Changing a minibinder against a Halapricum desulfuricans tRNA modification protein

The surface that the binder covers on this tRNA modification protein from Halapricum desulfuricans is made of short helical stretches and their neighbouring loops. Phenylalanines and a proline give it a hydrophobic character, with acidic residues, lysines and an asparagine close by. The binder is a three-helix protein of 65 residues. All the structures and binding effects described here are computed predictions, not laboratory measurements.

Target sequence: MTEAASEMDLDTLARVVTYQFGPDGAALFDDPDLEITRSTSGRPRQIIAPDGRLVTYSTTGRFTLGLAGGRRLHESLPHPDYRIVVGDESEPFVRDGKNVFAKFVREVDPNVRPGDEVLVTHHRGDLLAVGRAELPAGDMLDFETGMAVAVRDGAED

Starting binder sequence: MSLLEIKEEAAKKIAEYYIKNGLTSDVNIEEVVKKTAEYLAKNGIDVTDKKDAGRLEYAVHVALQ

Predicted complex (target, then binder):
Amino acid sequence: MTEAASEMDLDTLARVVTYQFGPDGAALFDDPDLEITRSTSGRPRQIIAPDGRLVTYSTTGRFTLGLAGGRRLHESLPHPDYRIVVGDESEPFVRDGKNVFAKFVREVDPNVRPGDEVLVTHHRGDLLAVGRAELPAGDMLDFETGMAVAVRDGAED
Amino acid sequence: MSLLEIKEEAAKKIAEYYIKNGLTSDVNIEEVVKKTAEYLAKNGIDVTDKKDAGRLEYAVHVALQ
Repeated sequence: MTEAASEMDLDTLARVVTYQFGPDGAALFDDPDLEITRSTSGRPRQIIAPDGRLVTYSTTGRFTLGLAGGRRLHESLPHPDYRIVVGDESEPFVRDGKNVFAKFVREVDPNVRPGDEVLVTHHRGDLLAVGRAELPAGDMLDFETGMAVAVRDGAED
Repeated sequence: MSLLEIKEEAAKKIAEYYIKNGLTSDVNIEEVVKKTAEYLAKNGIDVTDKKDAGRLEYAVHVALQ
């Protein structure tokens, strides 16, 4: 069951997103039509905009990205923040929801750590997917094998 | 079935053969790519250009994860 987000909800969401993604992440919730679902304890759980799910508020106290949320962060966060950059060999697979492998990572935000929510982008700038980093940034660039990002949703195009 | 899907399924079949035959500990990705390309060629699908070669290699990584 969804309901309109309260001012108290929006204050909480703004603090979490700023902690997780920095001040430019607060743009994620600049929408007058946000709806939320709640846990059984009354906590906000899913935050939904007209274009889709923005985030889920996990039990760890951090957001996981929906594709709509990833699109908004892609617009608001400056490069290279939270980005994993791949090329033409990766693009159709990643858009189809396949994972990112370290061999194909061309660039990465050097501050990325395992467990971070990240944006997978094409080297020309297009958003390809959202997901969770599985390696720290240095290992993504150094490893010949291994999963760099567990893709949650691909941006079909 | 798209060309990308065909490449991915071929890579999966070749990878599964290596796993079934006990070759999991040191799977040679280059050899899997080569065998997959040979399989596709037998079925009239050419993957020799640079763009297709890179995507075939990606498909092999997907199959072996």

At the start, binder helix 3 lies across target F93, F101 and F104, while helix 1 reaches target P92, F93 and K98. Each candidate is made from the current lead, initially this starting design, and compared with it.

The first candidate is Y58E. Binder Y58, in helix 3, rests against target E89, S90, F93, F101 and F104 and hydrogen-bonds to the backbone of N99. Predicted affinity decreases sharply, and the change is dropped. The binder no longer has a reliable placement, probably because a short, charged side chain cannot stand in for a ring among phenylalanines.

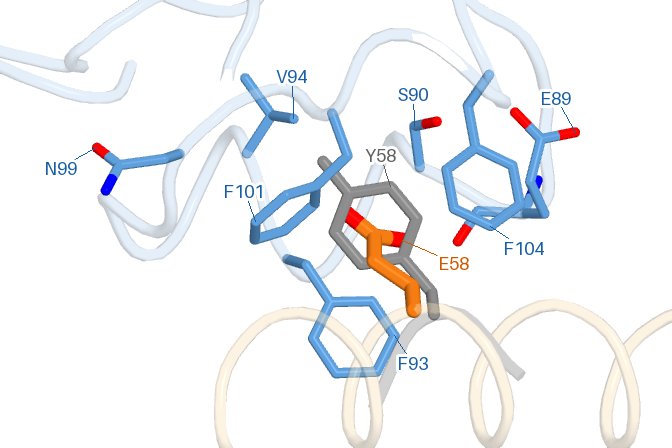
Y58E laid onto the earlier pose, with the old side chain gray, the new one orange and target residues, including F93, N99, F101 and F104, blue. Dashes in these pictures mark polar contacts in a single prediction; only those that persist from model to model count as bonds in the text.

Next comes E8K/R55Y/E57M/V62I. In helix 1, binder E8 forms a salt bridge with target K98 but sits near the like charge of D96. In helix 3, R55 hydrogen-bonds to the target's D88 backbone and touches E89, P92 and F93; E57 pairs with target K103 and touches F104; and V62 meets target K98 and F101. The candidate scores below the current lead and is set aside. K8 now pairs with target D96, both K8 and I62 reach F93, and Y55 and M57 keep the packing but lose the polar bonds. Those losses may contribute, though the four effects cannot be separated.

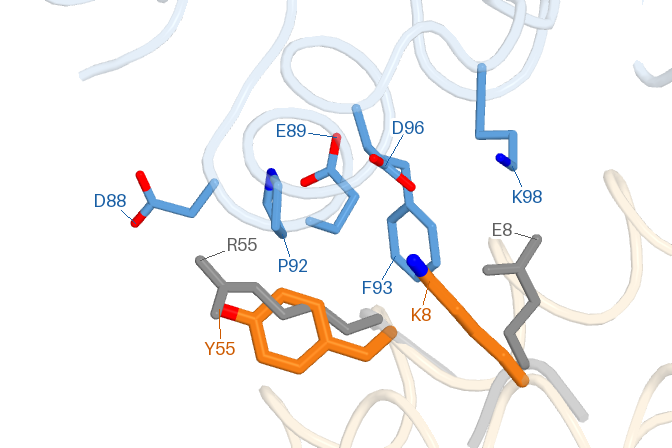
R55Y and E8K with target D88, E89, P92, F93, D96 and K98.

L4F/E8A/V62L/Q65L again alters binder E8 and V62, both beside target K98. It also replaces L4, which leans from helix 1 onto target P92 and F93, and the terminal Q65, which hydrogen-bonds to target N99 and touches F101. The modelled interface deteriorates severely, so the starting design stays. No dependable contacts emerge; crowding by the larger side chains and the loss of polar bonds are both possible causes.

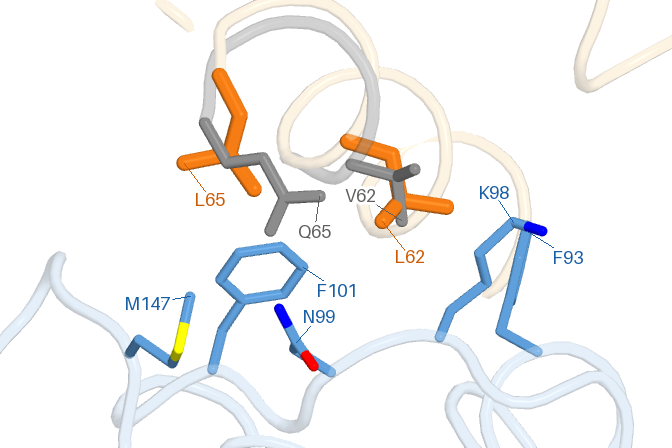
V62L and Q65L beside target F93, K98, N99, F101 and M147.

E57I changes only the binder glutamate that pairs with target K103 and lies against F104. It scores far below the current lead and is discarded. The binding pose becomes uncertain. The salt bridge is necessarily gone, but the trouble may be shape, since isoleucine branches next to the backbone and can fit awkwardly in a helix.

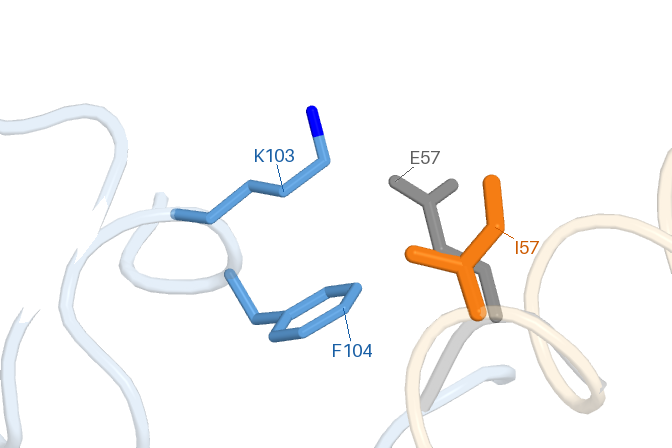
E57I next to target K103 and F104.

Y58K puts a lysine in place of the binder tyrosine that sits among the target's phenylalanines and bonds to N99. The result is a large decrease in predicted affinity, and the tyrosine stays. Again the binder cannot be placed with confidence. Since both charges fare badly, the likely problem is the loss of the tyrosine's packing and hydrogen bond.

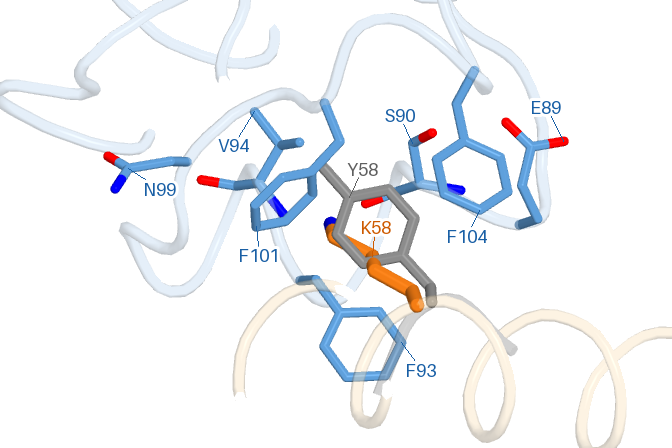
Y58K laid onto the earlier pose, among target residues including F93, N99, F101 and F104.

With E8Y, the binder gives up the glutamate between target D96 and K98. Predicted affinity is essentially unchanged, and the change is not kept. Y8 lies against target F93 and K98, while binder R55 loses its contact with F93. New packing and relief from repulsion may roughly offset the interactions given up.

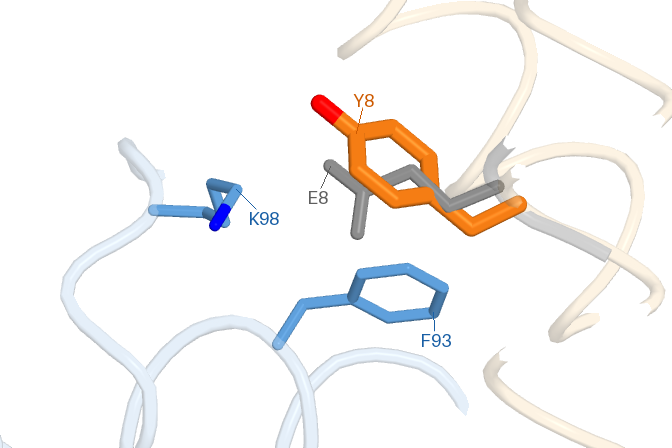
E8Y with target F93 and K98.

E8K, now on its own, reverses the charge of that same glutamate near target D96 and K98. The modelled interface improves, and this candidate becomes the current lead. K8 touches target F93 and forms a salt bridge with D96. Elsewhere, binder D26 gains packing and a hydrogen bond with target T145, and E57 settles against target K103. Turning repulsion into attraction is a plausible reason, and it suggests that the earlier combination containing E8K suffered from its other changes.

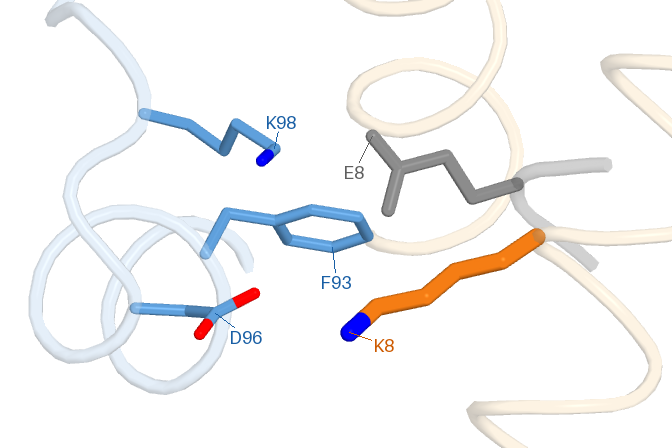
E8K with target F93, D96 and K98.

K8P/D26S/A59M/Q65F replaces that new lysine, the loop residue D26 at target T145, A59 of helix 3 against target F93, and Q65, which at this point touches only target F101. Predicted affinity decreases steeply, and none of the changes is carried forward. There is no trustworthy pose to inspect. Proline could disrupt helix 1, and methionine could overfill the space beside F93, but neither is tested alone.

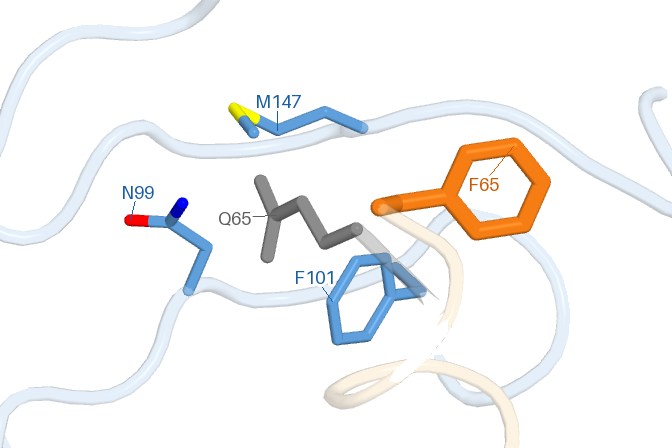
Q65F near target N99, F101 and M147.

I6L/E30D/K50E/K51T changes binder residues that make no consistent contact with the target: I6 in helix 1, E30 in helix 2, and two lysines early in helix 3. This candidate scores above the current lead and takes its place. T51 now touches target D88, while the D26 contacts with target T145 and the packing of E57 against target K103 disappear, though that salt bridge remains. The new contact or the altered charge of helix 3 might help, but no single change can take the credit.

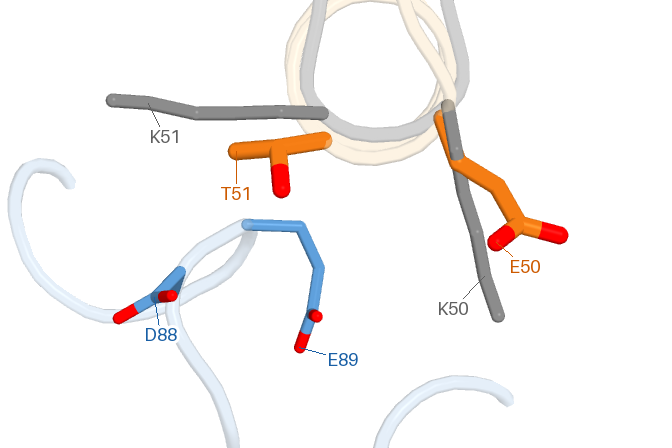
K51T and K50E with target D88 and E89.

In L4E/T51I/Y58A/A59E, all the replaced residues touch the target: L4 at P92 and F93, T51 at D88, Y58 at S90, N99 and the phenylalanines, and A59 at F93. The modelled interface deteriorates greatly, and the candidate is dropped. The binder finds no well-defined position, as might be expected when the tyrosine ring is removed and two carboxylates are aimed at a hydrophobic surface.

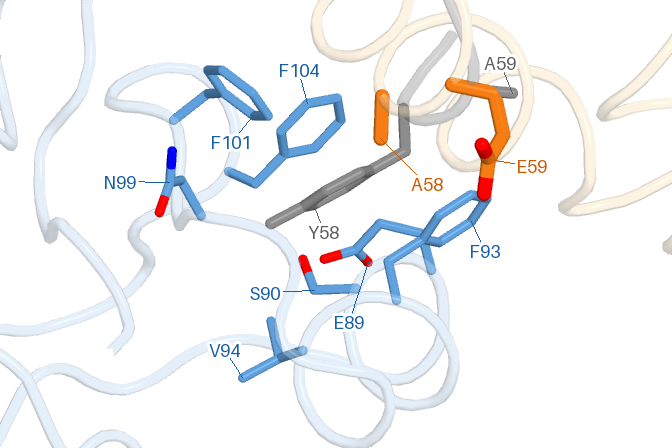
Y58A and A59E laid onto the earlier pose, with target residues including F93, F101 and F104.

The next combination is K8R/R55K/E57H/V62T. In the current lead, binder K8 touches target F93 but no longer shows the D96 salt bridge. R55 still bonds to the target's D88 backbone, E57 pairs with target K103, and V62 meets target K98 and F101. The candidate scores far below the current lead and is not kept. Its placement is too uncertain to read contacts from, though several modest losses of packing and polar bonding may be adding up.

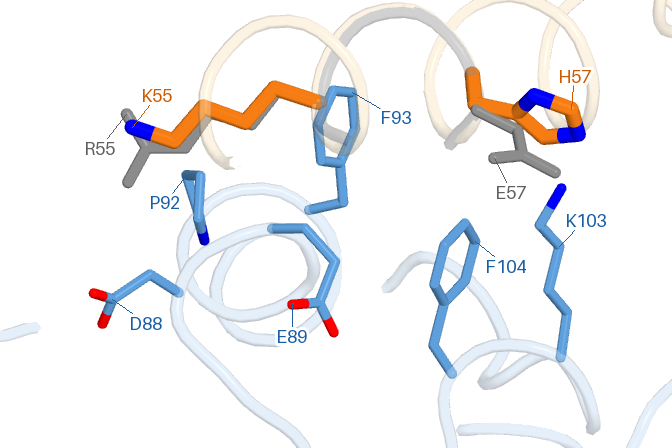
R55K and E57H with target D88, E89, P92, F93, K103 and F104.

A53K lengthens a residue of binder helix 3 that has no regular partner on the target. Predicted affinity holds about level, so the alanine stays. The lysine finds no partner either, and presumably points into solvent.

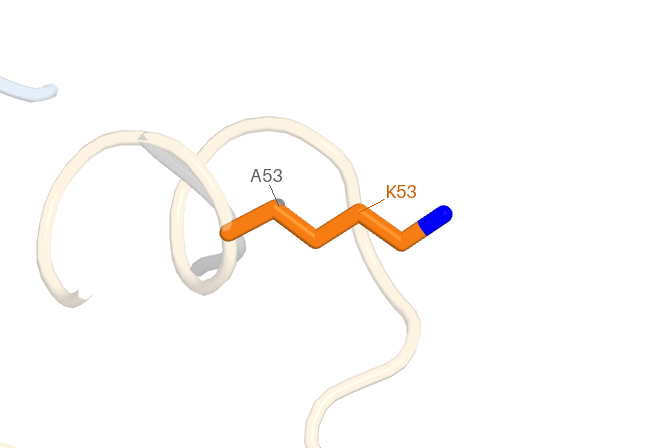
A53K, with no target residue close enough to be drawn.

D49E alters the binder loop just before helix 3, where the aspartate makes no lasting target contact. The candidate scores about the same as the current lead, which is retained. The glutamate keeps the charge and likewise stays clear of the target, so its extra length seems to matter little.

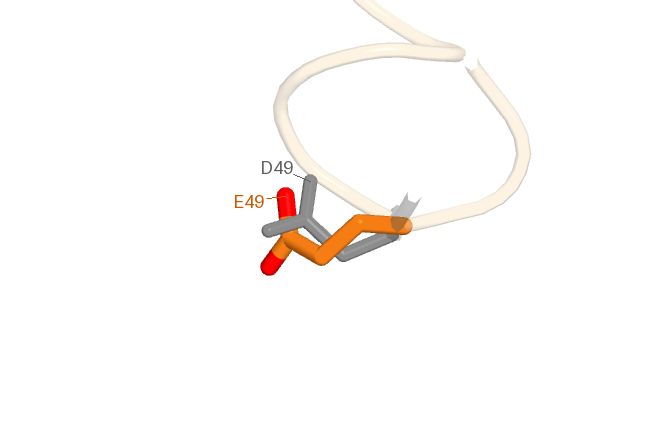
D49E, with no target residue near enough to show.

I29L swaps a residue of binder helix 2, currently resting against target T145, for its isomer. Predicted affinity decreases, and the isoleucine is kept. L29 touches T145 too, so the contacts do not explain the difference.

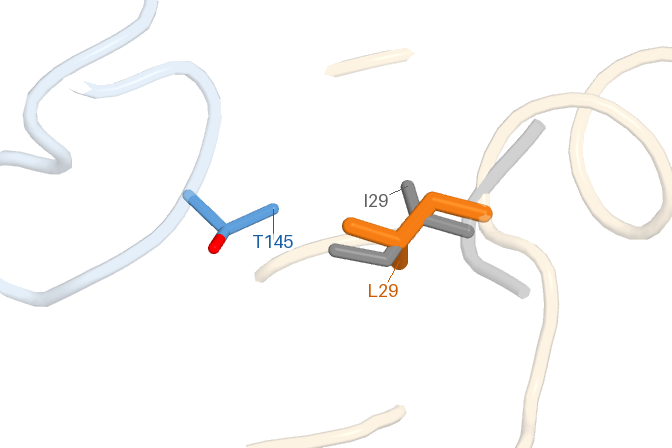
I29L beside target T145.

K7I puts a hydrophobic side chain in binder helix 1, in place of a lysine with no persistent target contact. Here predicted affinity increases, making this candidate the current lead. I7 does not engage the target either. An effect on the binder's own packing is conceivable, but the contacts offer no explanation.

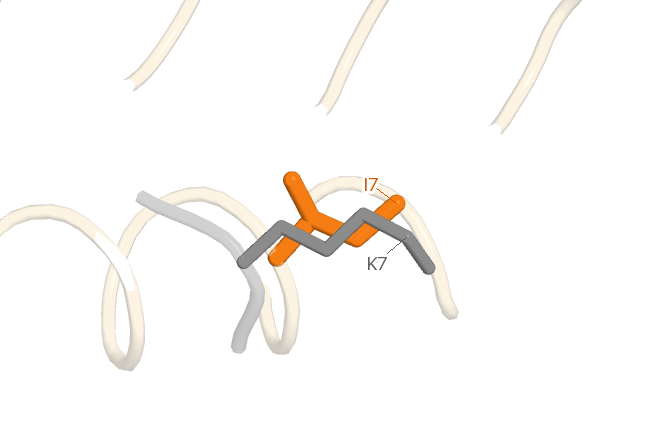
K7I, with no target residue within drawing range.

Y58T returns to the binder tyrosine, which now touches target S90, F93, F101 and F104 and bonds to the N99 backbone. The modelled interface deteriorates sharply, and the change is rejected. T58 reaches only F93 and F104, and binder Q65 also loses its hydrogen bond to N99. Threonine appears too short to span the site, despite having a hydroxyl of its own.

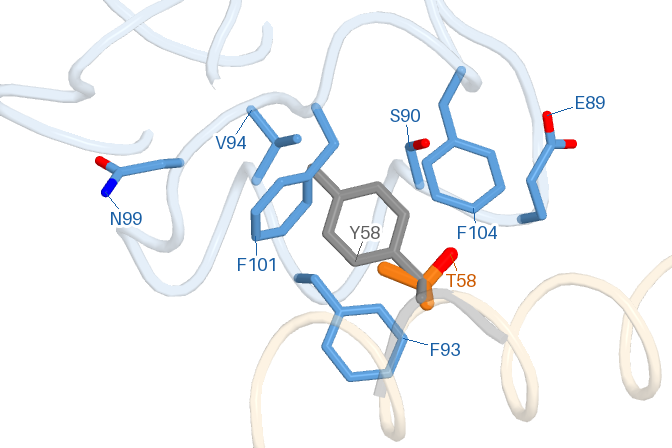
Y58T among target residues including S90, F93, N99, F101 and F104.

I29V/G54A/R55K/H61Q involves two glancing contacts, binder I29 at target T145 and G54 at target E89 and F104. It also replaces R55, bonded to the target's D88 backbone, and H61, which lies in helix 3 against target F101 and F104. The candidate scores below the current lead and is left behind. V29 loses touch with the target, A54 rests against E89, K55 keeps its packing without the hydrogen bond, and Q61 retains only F101. Any of these losses could contribute.

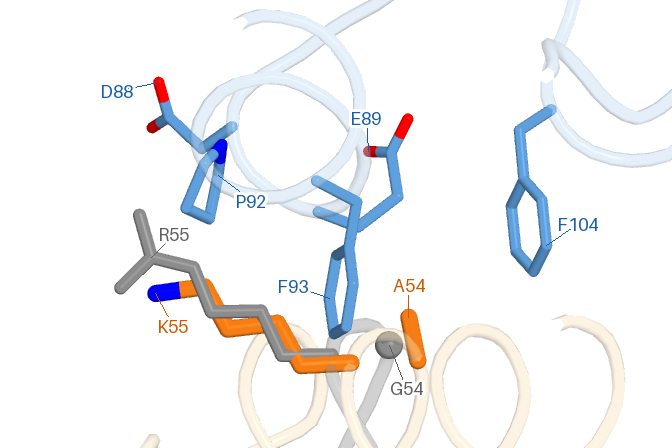
R55K and G54A with target D88, E89, P92, F93 and F104.

K8M/E57D/Y58F/H61I changes binder residues around the aromatic patch: K8 at target F93, E57 at target K103 and F104, Y58 among the rings, and H61 at target F101 and F104. Predicted affinity decreases, and the current lead stands. M8, D57 and I61 keep their predecessors' partners, but F58 loses target F101 and the N99 backbone bond. Binder V62 also loses F101, and Q65 its bond to N99. The tyrosine hydroxyl may help hold this target loop against the binder, although Y58F is not tested alone.

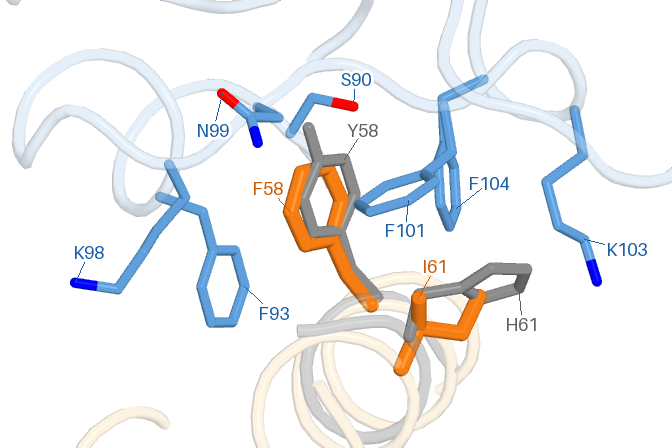
Y58F and H61I with target residues including F93, N99, F101 and F104.

E57L replaces the binder glutamate that pairs with target K103 and touches F104. The modelled interface is about as good as before, and the change is not adopted. L57 lies against both K103 and F104 without a salt bridge. Packing can apparently substitute for the charge pair, which points to shape as the problem with E57I, though that change was made in an earlier design.

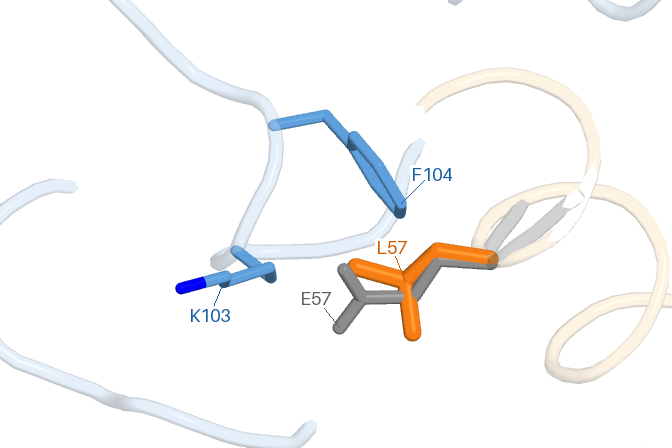
E57L next to target K103 and F104.

The best design overall carries I6L/K7I/E8K/E30D/K50E/K51T. It scores far above the starting design, and its interface is predicted with confidence.

Final binder sequence: MSLLELIKEAAKKIAEYYIKNGLTSDVNIDEVVKKTAEYLAKNGIDVTDETDAGRLEYAVHVALQ

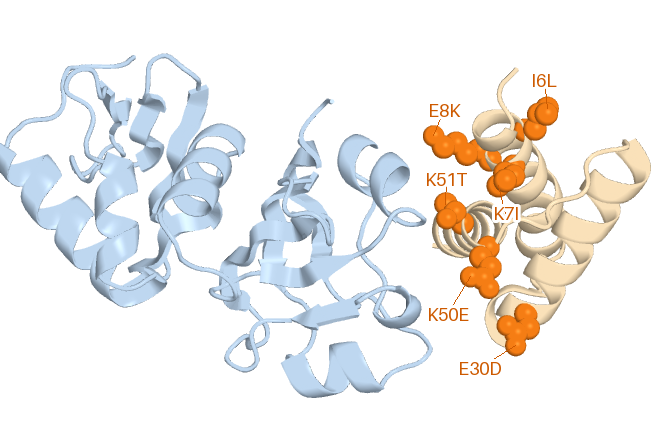
The whole final complex, with the target pale blue, the binder pale orange and the side chains that differ from the start as orange spheres.

Against this target, the predictions favor a helix laid across F93, F101 and F104, with a tyrosine at binder position 58 to pack among the rings and reach the target's N99 backbone. Around it they favor keeping compact hydrophobic residues at binder L4, A59 and V62, an arginine at 55 for the target's D88 backbone, H61 against target F101 and F104, and Q65 for target N99. These supporting positions are changed only in combinations, so their individual needs are less certain. At binder position 57, either glutamate or leucine suits target K103 and F104.

At the rim, the predictions favor lysine over glutamate at binder position 8, near target F93 and D96, even though its salt bridge does not persist. Binder T51 adds a contact with target D88 as part of a favorable group, and isoleucine is preferred at binder positions 7 and 29 for reasons the contacts do not reveal. The clearest things to avoid are charged or small residues at binder position 58 and isoleucine at 57. More tentatively, the predictions argue against proline within helix 1 and against acidic or bulkier side chains at binder positions 4 and 59, where they would face target F93.